Side-chain replacements in a nanobody against HypC/HupF

The target is the hydrogenase assembly chaperone HypC/HupF: MCVAVPAEVLEIKEGNIGLVDYGNLKQEVRLDLVDVKVGEYVLVHVGFAIQRLSREEGLETLEIFKQVYAALEE

The starting nanobody, numbered sequentially like the target: QVQLVESGGGLVQAGGSLRLSCAASESLSNFLLMGWFRQAPGPEREFVATIFIRSGATYYRNSVKGRFTISRDNAKNTVYLQMNNMKPEDTAVYYCAAIPSDVPSPVDGYFYWGQGTQVTVSS

This is the structural model for those sequences.
């Protein structure tokens, strides 16, 4: 499975830099490879957003990760 | 100091194929990523395809998925864009781009750009 954890775009800064939020961690990432808006989600690889997710898709993906992680800790 | 030289552009009929090449002046291992962007007459250069050099992971603009394939030949320091089932909307100047791996963080890197190669798809 190659699905990265989605992060919410909180801010789009000058120079195609976005501040994204994984919940417990905020990170600056590059947005050169996607067309995304604040409030939407991204998948990140090596500091680059590589895929845009709508807010609904991002939240659904996060829920899936939470369920998988909980199952592995049983 | 990095030099990127594109080749393979030209005129192609809709439905046809072209392969673009981008020869780098250095080993591909010196790059974090390489990729292709394009600019049609009009506003902005848009992302097309990228390959992250260390992982080999590839990513594509949605409108080209299934039609375009990015690949590389490390021995030749070259990245390729195979473009199949081409459409008039693919008409653009195609630019090779790369970010060196020796930056403190990906957000500190600048793209090095090639000179561009014209691709024209006739209907």
């Amino acid at each position: 499975m190659c699905v990265a954890v989605p992060a919410e775009v909180l801010e789009i800064k000058e120079g195609n830099i976005g501040l994204v939020d994984y919940g417990n961690l905020k990170q600056e990432v590059r947005l050169d490879l996607v067309d995304v808006k604040v409030g939407e989600y991204v998948l990140v690889h090596v500091g680059f957003a590589i895929q845009r997710l709508s807010r609904e898709e991002g939240l659904e993906t996060l829920e899936i990760f939470k369920q998988v992680y909980a199952a592995l800790e049983e | 100091q990095v030099q990127l030289v594109e080749s393979g552009g030209g005129l192609v009929q809709a439905g046809g194929s072209l392969r673009l090449s981008c020869a780098a002046s250095e080993s591909l291992s010196n790059f974090l990523l390489m990729g292709w962007f394009r600019q049609a007459p009009g506003p902005e250069r848009e992302f097309v395809a990228t390959i992250f050099i260390r992982s080999g992971a590839t990513y594509y603009r949605n409108s080209v998925k299934g039609r375009f394939t990015i690949s590389r030949d490390n021995a030749k320091n070259t990245v390729y864009l195979q473009m199949n089932n081409m459409k008039p909307e693919d008409t653009a100047v195609y630019y090779c781009a790369a970010i060196p791996s020796d930056v403190p963080s990906p957000v500190d890197g600048y793209f090095y750009w090639g000179q561009g190669t014209q691709v024209t798809v006739s209907s």

All structures and outcomes here are computed predictions, untested by experiment.

Problem. Evaluate V107L in the binder's CDR3: is it predicted to bind better, worse or about the same?

Solution. Much worse. V107 rests against target I17, E28 and V29, while the variant cannot be placed reliably. The longer leucine may not fit this strand surface. The starting design remains the parent, meaning the best design so far.

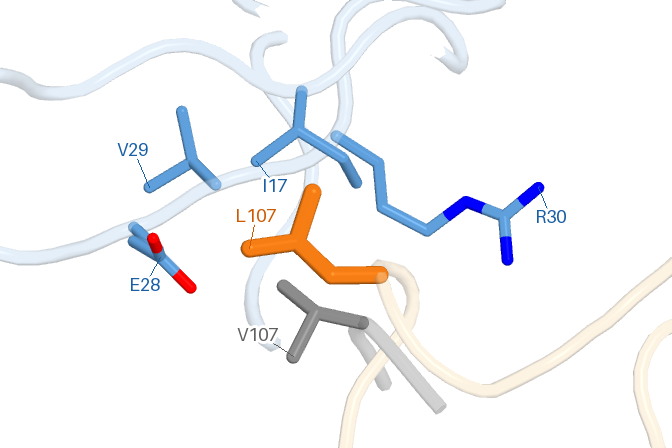
V107L overlaid on the parent's pose near target I17, E28, V29 and R30, with the old side chain gray, the new one orange and target residues blue. These views use one predicted model apiece and draw its polar contacts as dashes; some don't hold up in repeat predictions, and the text doesn't count them.

Problem. Is predicted binding worse than the parent's after L33S+S55I?

Solution. Yes, far worse, with no dependable pose. Binder L33 in CDR1 contacts target F48, and S55 in CDR2 hydrogen-bonds to target H45. Serine gives up hydrophobic surface and isoleucine gives up a hydroxyl, so either could be responsible.

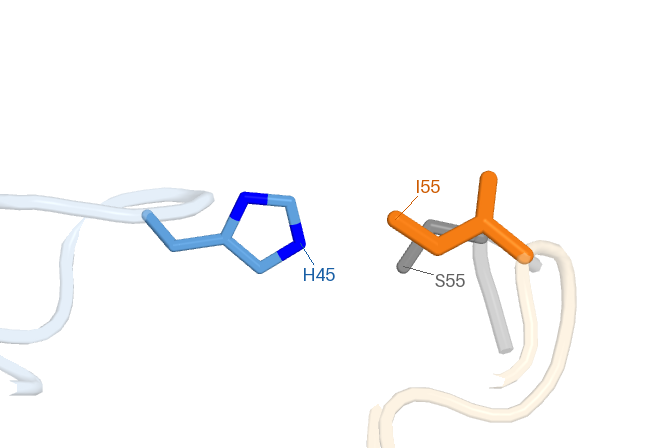
S55I overlaid on the parent's pose beside target H45.

Problem. Does A57T+Y110W weaken or strengthen the modelled association?

Solution. It weakens it greatly, leaving the pose uncertain. In the parent, CDR2's A57 only grazes target H45 and CDR3's Y110 only grazes target R30. Both replacements add bulk, but such slight contacts do not explain the loss.

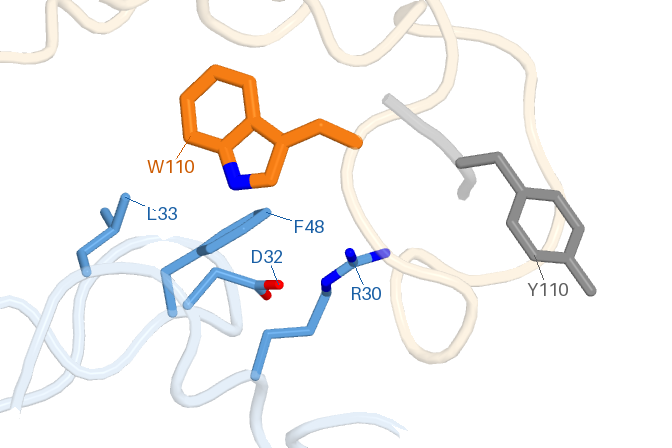
Y110W overlaid on the parent's pose near target R30, D32, L33 and F48.

Problem. Does Y59M weaken predicted binding?

Solution. Yes, severely. Y59 in CDR2 lies against target H45 and I50, and the variant has no reliable placement. Flexible methionine probably cannot stand in for a flat, rigid ring here.

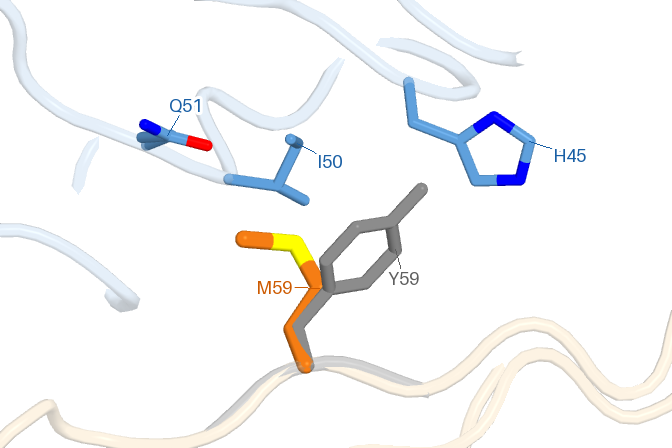
Y59M overlaid on the parent's pose near target H45, I50 and Q51.

Problem. Evaluate F111Y: a better, worse or equivalent binder in the prediction?

Solution. Worse. F111 in CDR3 sits against target D32, and with tyrosine the pose becomes uncertain. The added hydroxyl may be poorly accommodated at the ring's tip.

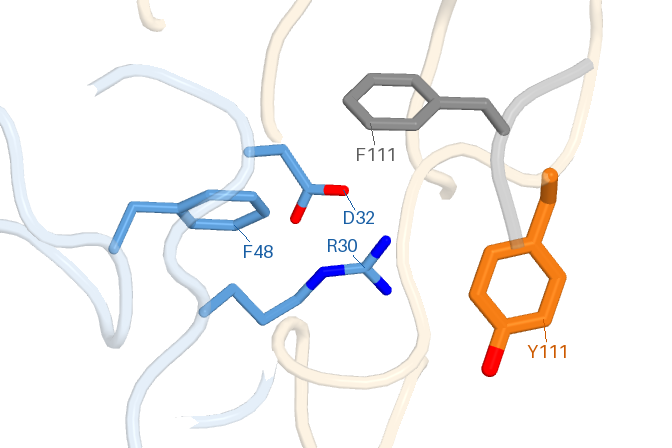
F111Y overlaid on the parent's pose near target R30, D32 and F48.

Problem. Is the T58I variant expected to bind worse than the parent?

Solution. No, it is predicted to bind better and becomes the parent. Neither side chain at this CDR2 position touches the target consistently, so contacts do not explain the gain.

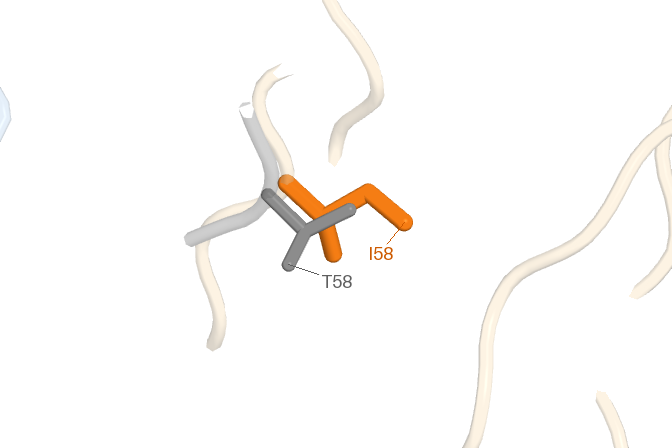
T58I, with no target residue close enough to draw.

Problem. Does F52Y+S55D weaken or strengthen the computed association?

Solution. It does neither, and the parent stays. F52 in CDR2 contacts target L33, H45, V46, F48 and I50. Tyrosine keeps only H45 and V46, adding a hydrogen bond to the H45 backbone. D55 hydrogen-bonds to H45 as serine does, and binder F111 gains contact with target F48. The replacements could each be neutral or could offset one another.

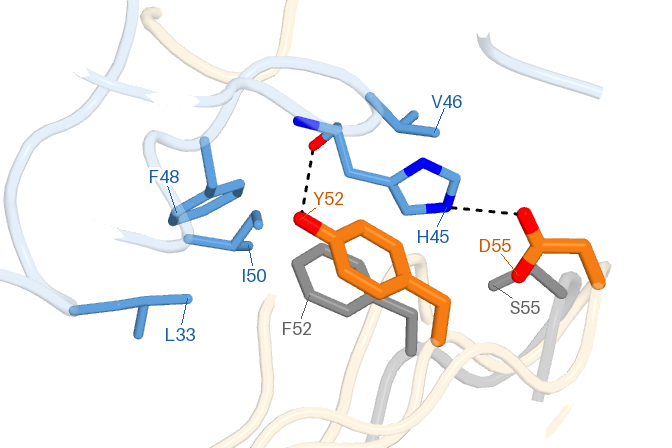
F52Y+S55D with target L33, H45, V46, F48 and I50.

Problem. Does F52L+A57Q weaken modelled binding?

Solution. Yes, sharply, and no trustworthy pose emerges. Leucine removes the ring that spans the target's hydrophobic patch, while glutamine may crowd target H45, which A57 touches in this parent. Their effects cannot be separated.

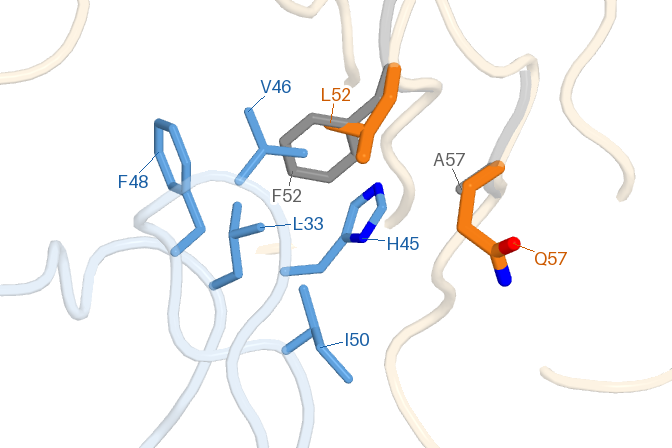
F52L+A57Q overlaid on the parent's pose near target L33, H45, V46, F48 and I50.

Problem. Evaluate M34I+F111W: is the predicted binder better, worse or equivalent?

Solution. Better, and both replacements enter the parent. W111 keeps the contact with target D32, adds a hydrogen bond to it and reaches target L33. Its indole offers a broader surface and an NH donor placed differently from tyrosine's hydroxyl. Position 34 in CDR1 makes no lasting target contact before or after, but may still contribute.

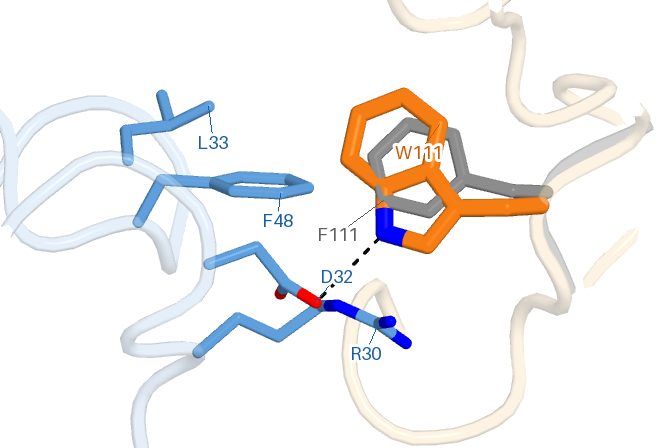
F111W with target R30, D32, L33 and F48.

Problem. Is predicted binding worse after S55D alone?

Solution. No, it is better, and D55 is carried forward. Both serine and aspartate hydrogen-bond to target H45. A carboxylate may be the stronger partner, especially if the histidine carries some positive charge.

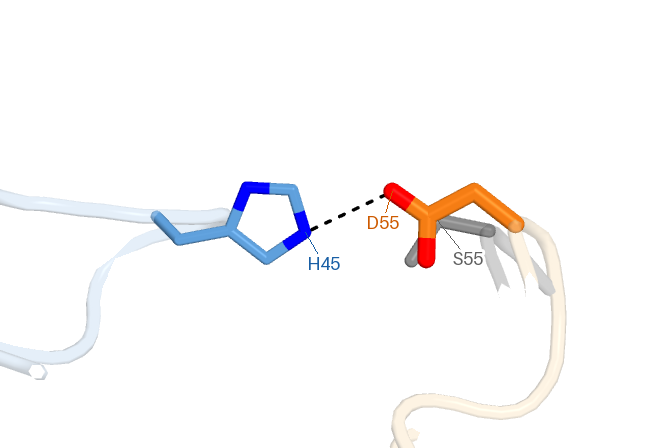
S55D beside target H45.

Problem. Does I99M+P106A in CDR3 weaken or strengthen the predicted association?

Solution. Neither, so the parent stays. M99 touches target R30 and F48 as isoleucine does. A106 keeps proline's contacts with target G47 and F48, and touches R30 but loses the backbone hydrogen bond to it. Binder L32 gains target V46, and W111 trades target L33 for F48. These shifts appear to balance.

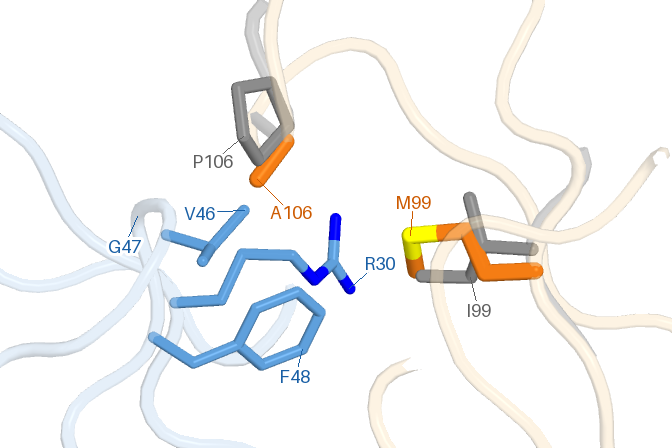
I99M+P106A with target R30, V46, G47 and F48.

Problem. Does F52Y alone weaken computed binding?

Solution. Yes. Tyrosine again hydrogen-bonds to the target H45 backbone and touches H45 and V46, but loses target L33, F48 and I50. Binder W111 gains target F48, while I99 loses target R30. The new bond apparently cannot repay the lost hydrophobic contacts, and D55 may have masked this cost in the earlier pairing.

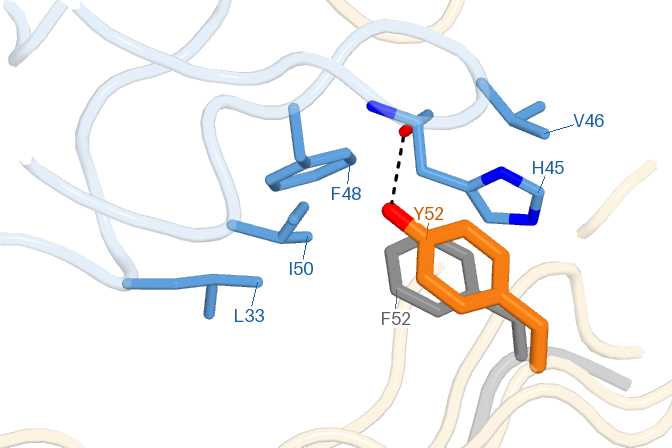
F52Y with target L33, H45, V46, F48 and I50.

Problem. Evaluate the binder's L33I: better, worse or equivalent, as modelled?

Solution. Equivalent, and it is not kept. Isoleucine preserves the contact with target F48, while binder W111 shifts from target L33 to F48. Either hydrophobic isomer seems to serve.

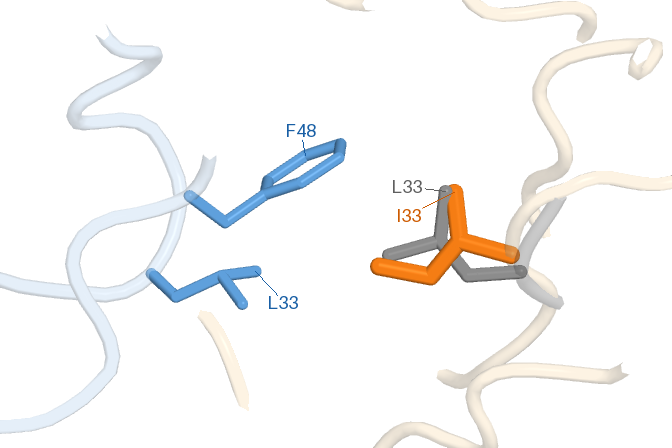
Binder L33I with target L33 and F48.

Problem. Is I99P predicted to bind worse than the parent?

Solution. Yes, far worse. I99 lies against target R30 and F48, and the variant has no dependable pose. Proline has less reach than isoleucine or methionine and constrains the backbone, which may distort CDR3.

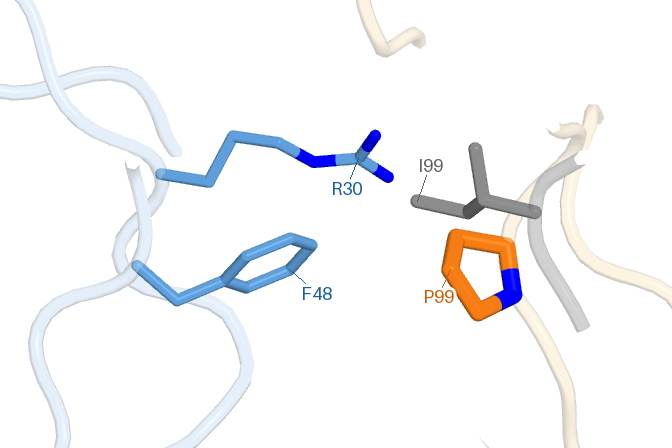
I99P with target R30 and F48.

Problem. Does L33V+F52L weaken or strengthen the expected association?

Solution. It weakens it. Binder V33 still touches target F48, but L52 keeps only target V46. Binder A57 and Y59 lose target H45, and W111 loses target L33, although D55 settles against H45 and P106 against target R30. The missing ring is a plausible cause, but valine may share the blame.

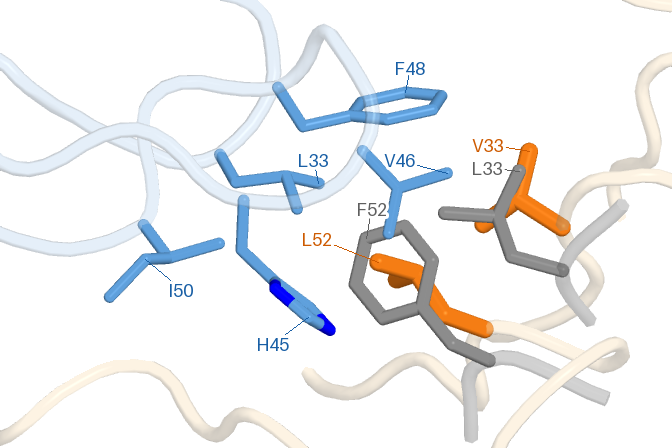
L33V+F52L with target L33, H45, V46, F48 and I50.

Problem. Does W111Q weaken predicted binding?

Solution. Yes, drastically, with no reliable placement. W111 hydrogen-bonds to target D32 and rests against it and target L33. Glutamine can also donate hydrogen bonds, so the broad ring probably matters.

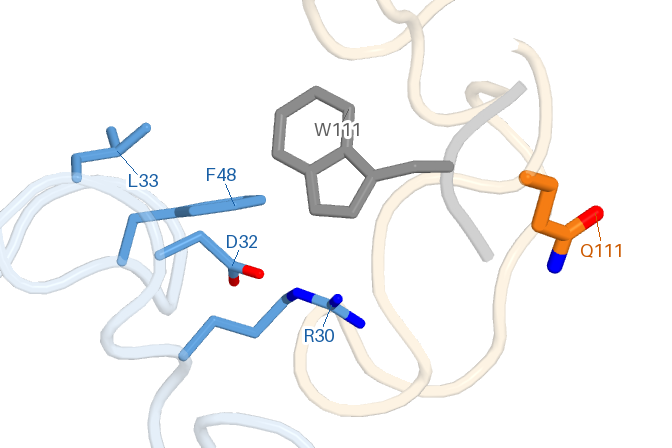
W111Q overlaid on the parent's pose near target R30, D32, L33 and F48.

Problem. Evaluate F52K: is predicted binding better, worse or equivalent?

Solution. Much worse, and the pose is uncertain. Lysine brings a flexible, charged chain to where phenylalanine meets target L33, H45, V46, F48 and I50. Burying a charge in this largely nonpolar patch is likely costly.

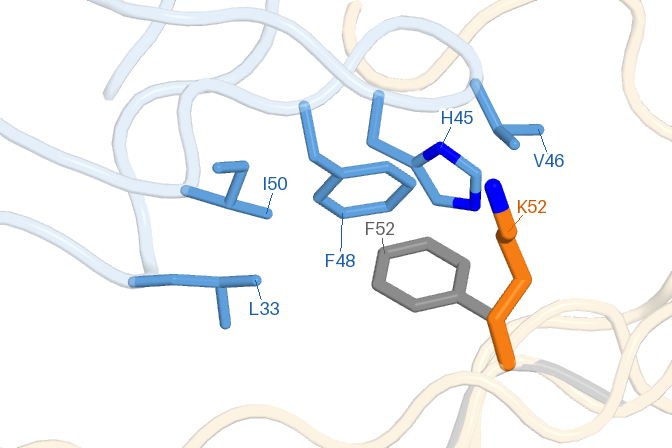
F52K overlaid on the parent's pose near target L33, H45, V46, F48 and I50.

Problem. Is modelled binding worse than the parent's after D55A?

Solution. Yes, far worse. The hydrogen bond to target H45 disappears, and alanine makes no consistent target contact. Since serine and aspartate both form this bond, it appears to be an important anchor.

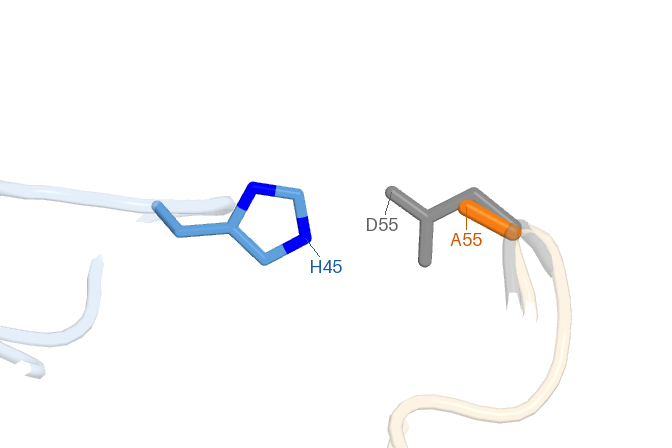
D55A beside target H45.

The best design carries M34I+S55D+T58I+F111W and is predicted to bind far better than the start, with a confidently modelled interface.

Its sequence: QVQLVESGGGLVQAGGSLRLSCAASESLSNFLLIGWFRQAPGPEREFVATIFIRDGAIYYRNSVKGRFTISRDNAKNTVYLQMNNMKPEDTAVYYCAAIPSDVPSPVDGYWYWGQGTQVTVSS

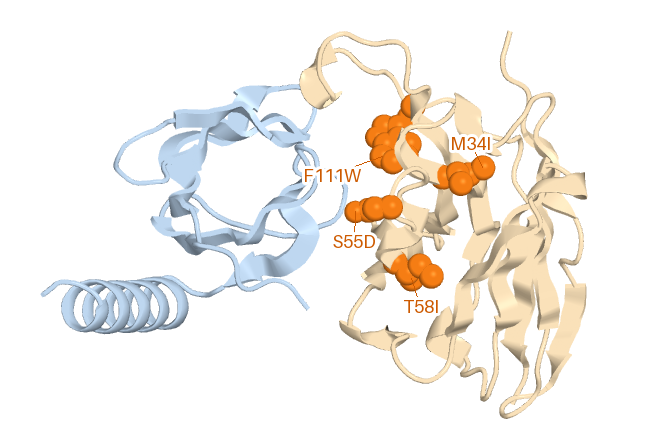
The final complex, with the target pale blue, the binder pale orange and side chains that differ from the start as orange spheres.

The predictions favor a binder that covers the target's hydrophobic patch and makes hydrogen bonds around it. In CDR2, they favor phenylalanine at 52 across target L33, H45, V46, F48 and I50, tyrosine at 59 against H45 and I50, and a hydrogen-bond partner for H45 at 55, preferably aspartate. Target F48 suits hydrophobic neighbors, such as leucine or isoleucine at binder 33 and isoleucine at 99.

In CDR3, they favor compact valine at 107 against target I17, E28 and V29, and tryptophan at 111 against target D32 and L33. The backbones of binder P106 and G109 hydrogen-bond to target R30. The best design also has isoleucine at 58 and 34, away from direct contact, though only 58 is tested alone.

The predictions argue against tyrosine or lysine at binder 52, and probably leucine there too. They also disfavor alanine at 55, methionine at 59, proline at 99, leucine at 107, and tyrosine or glutamine at 111.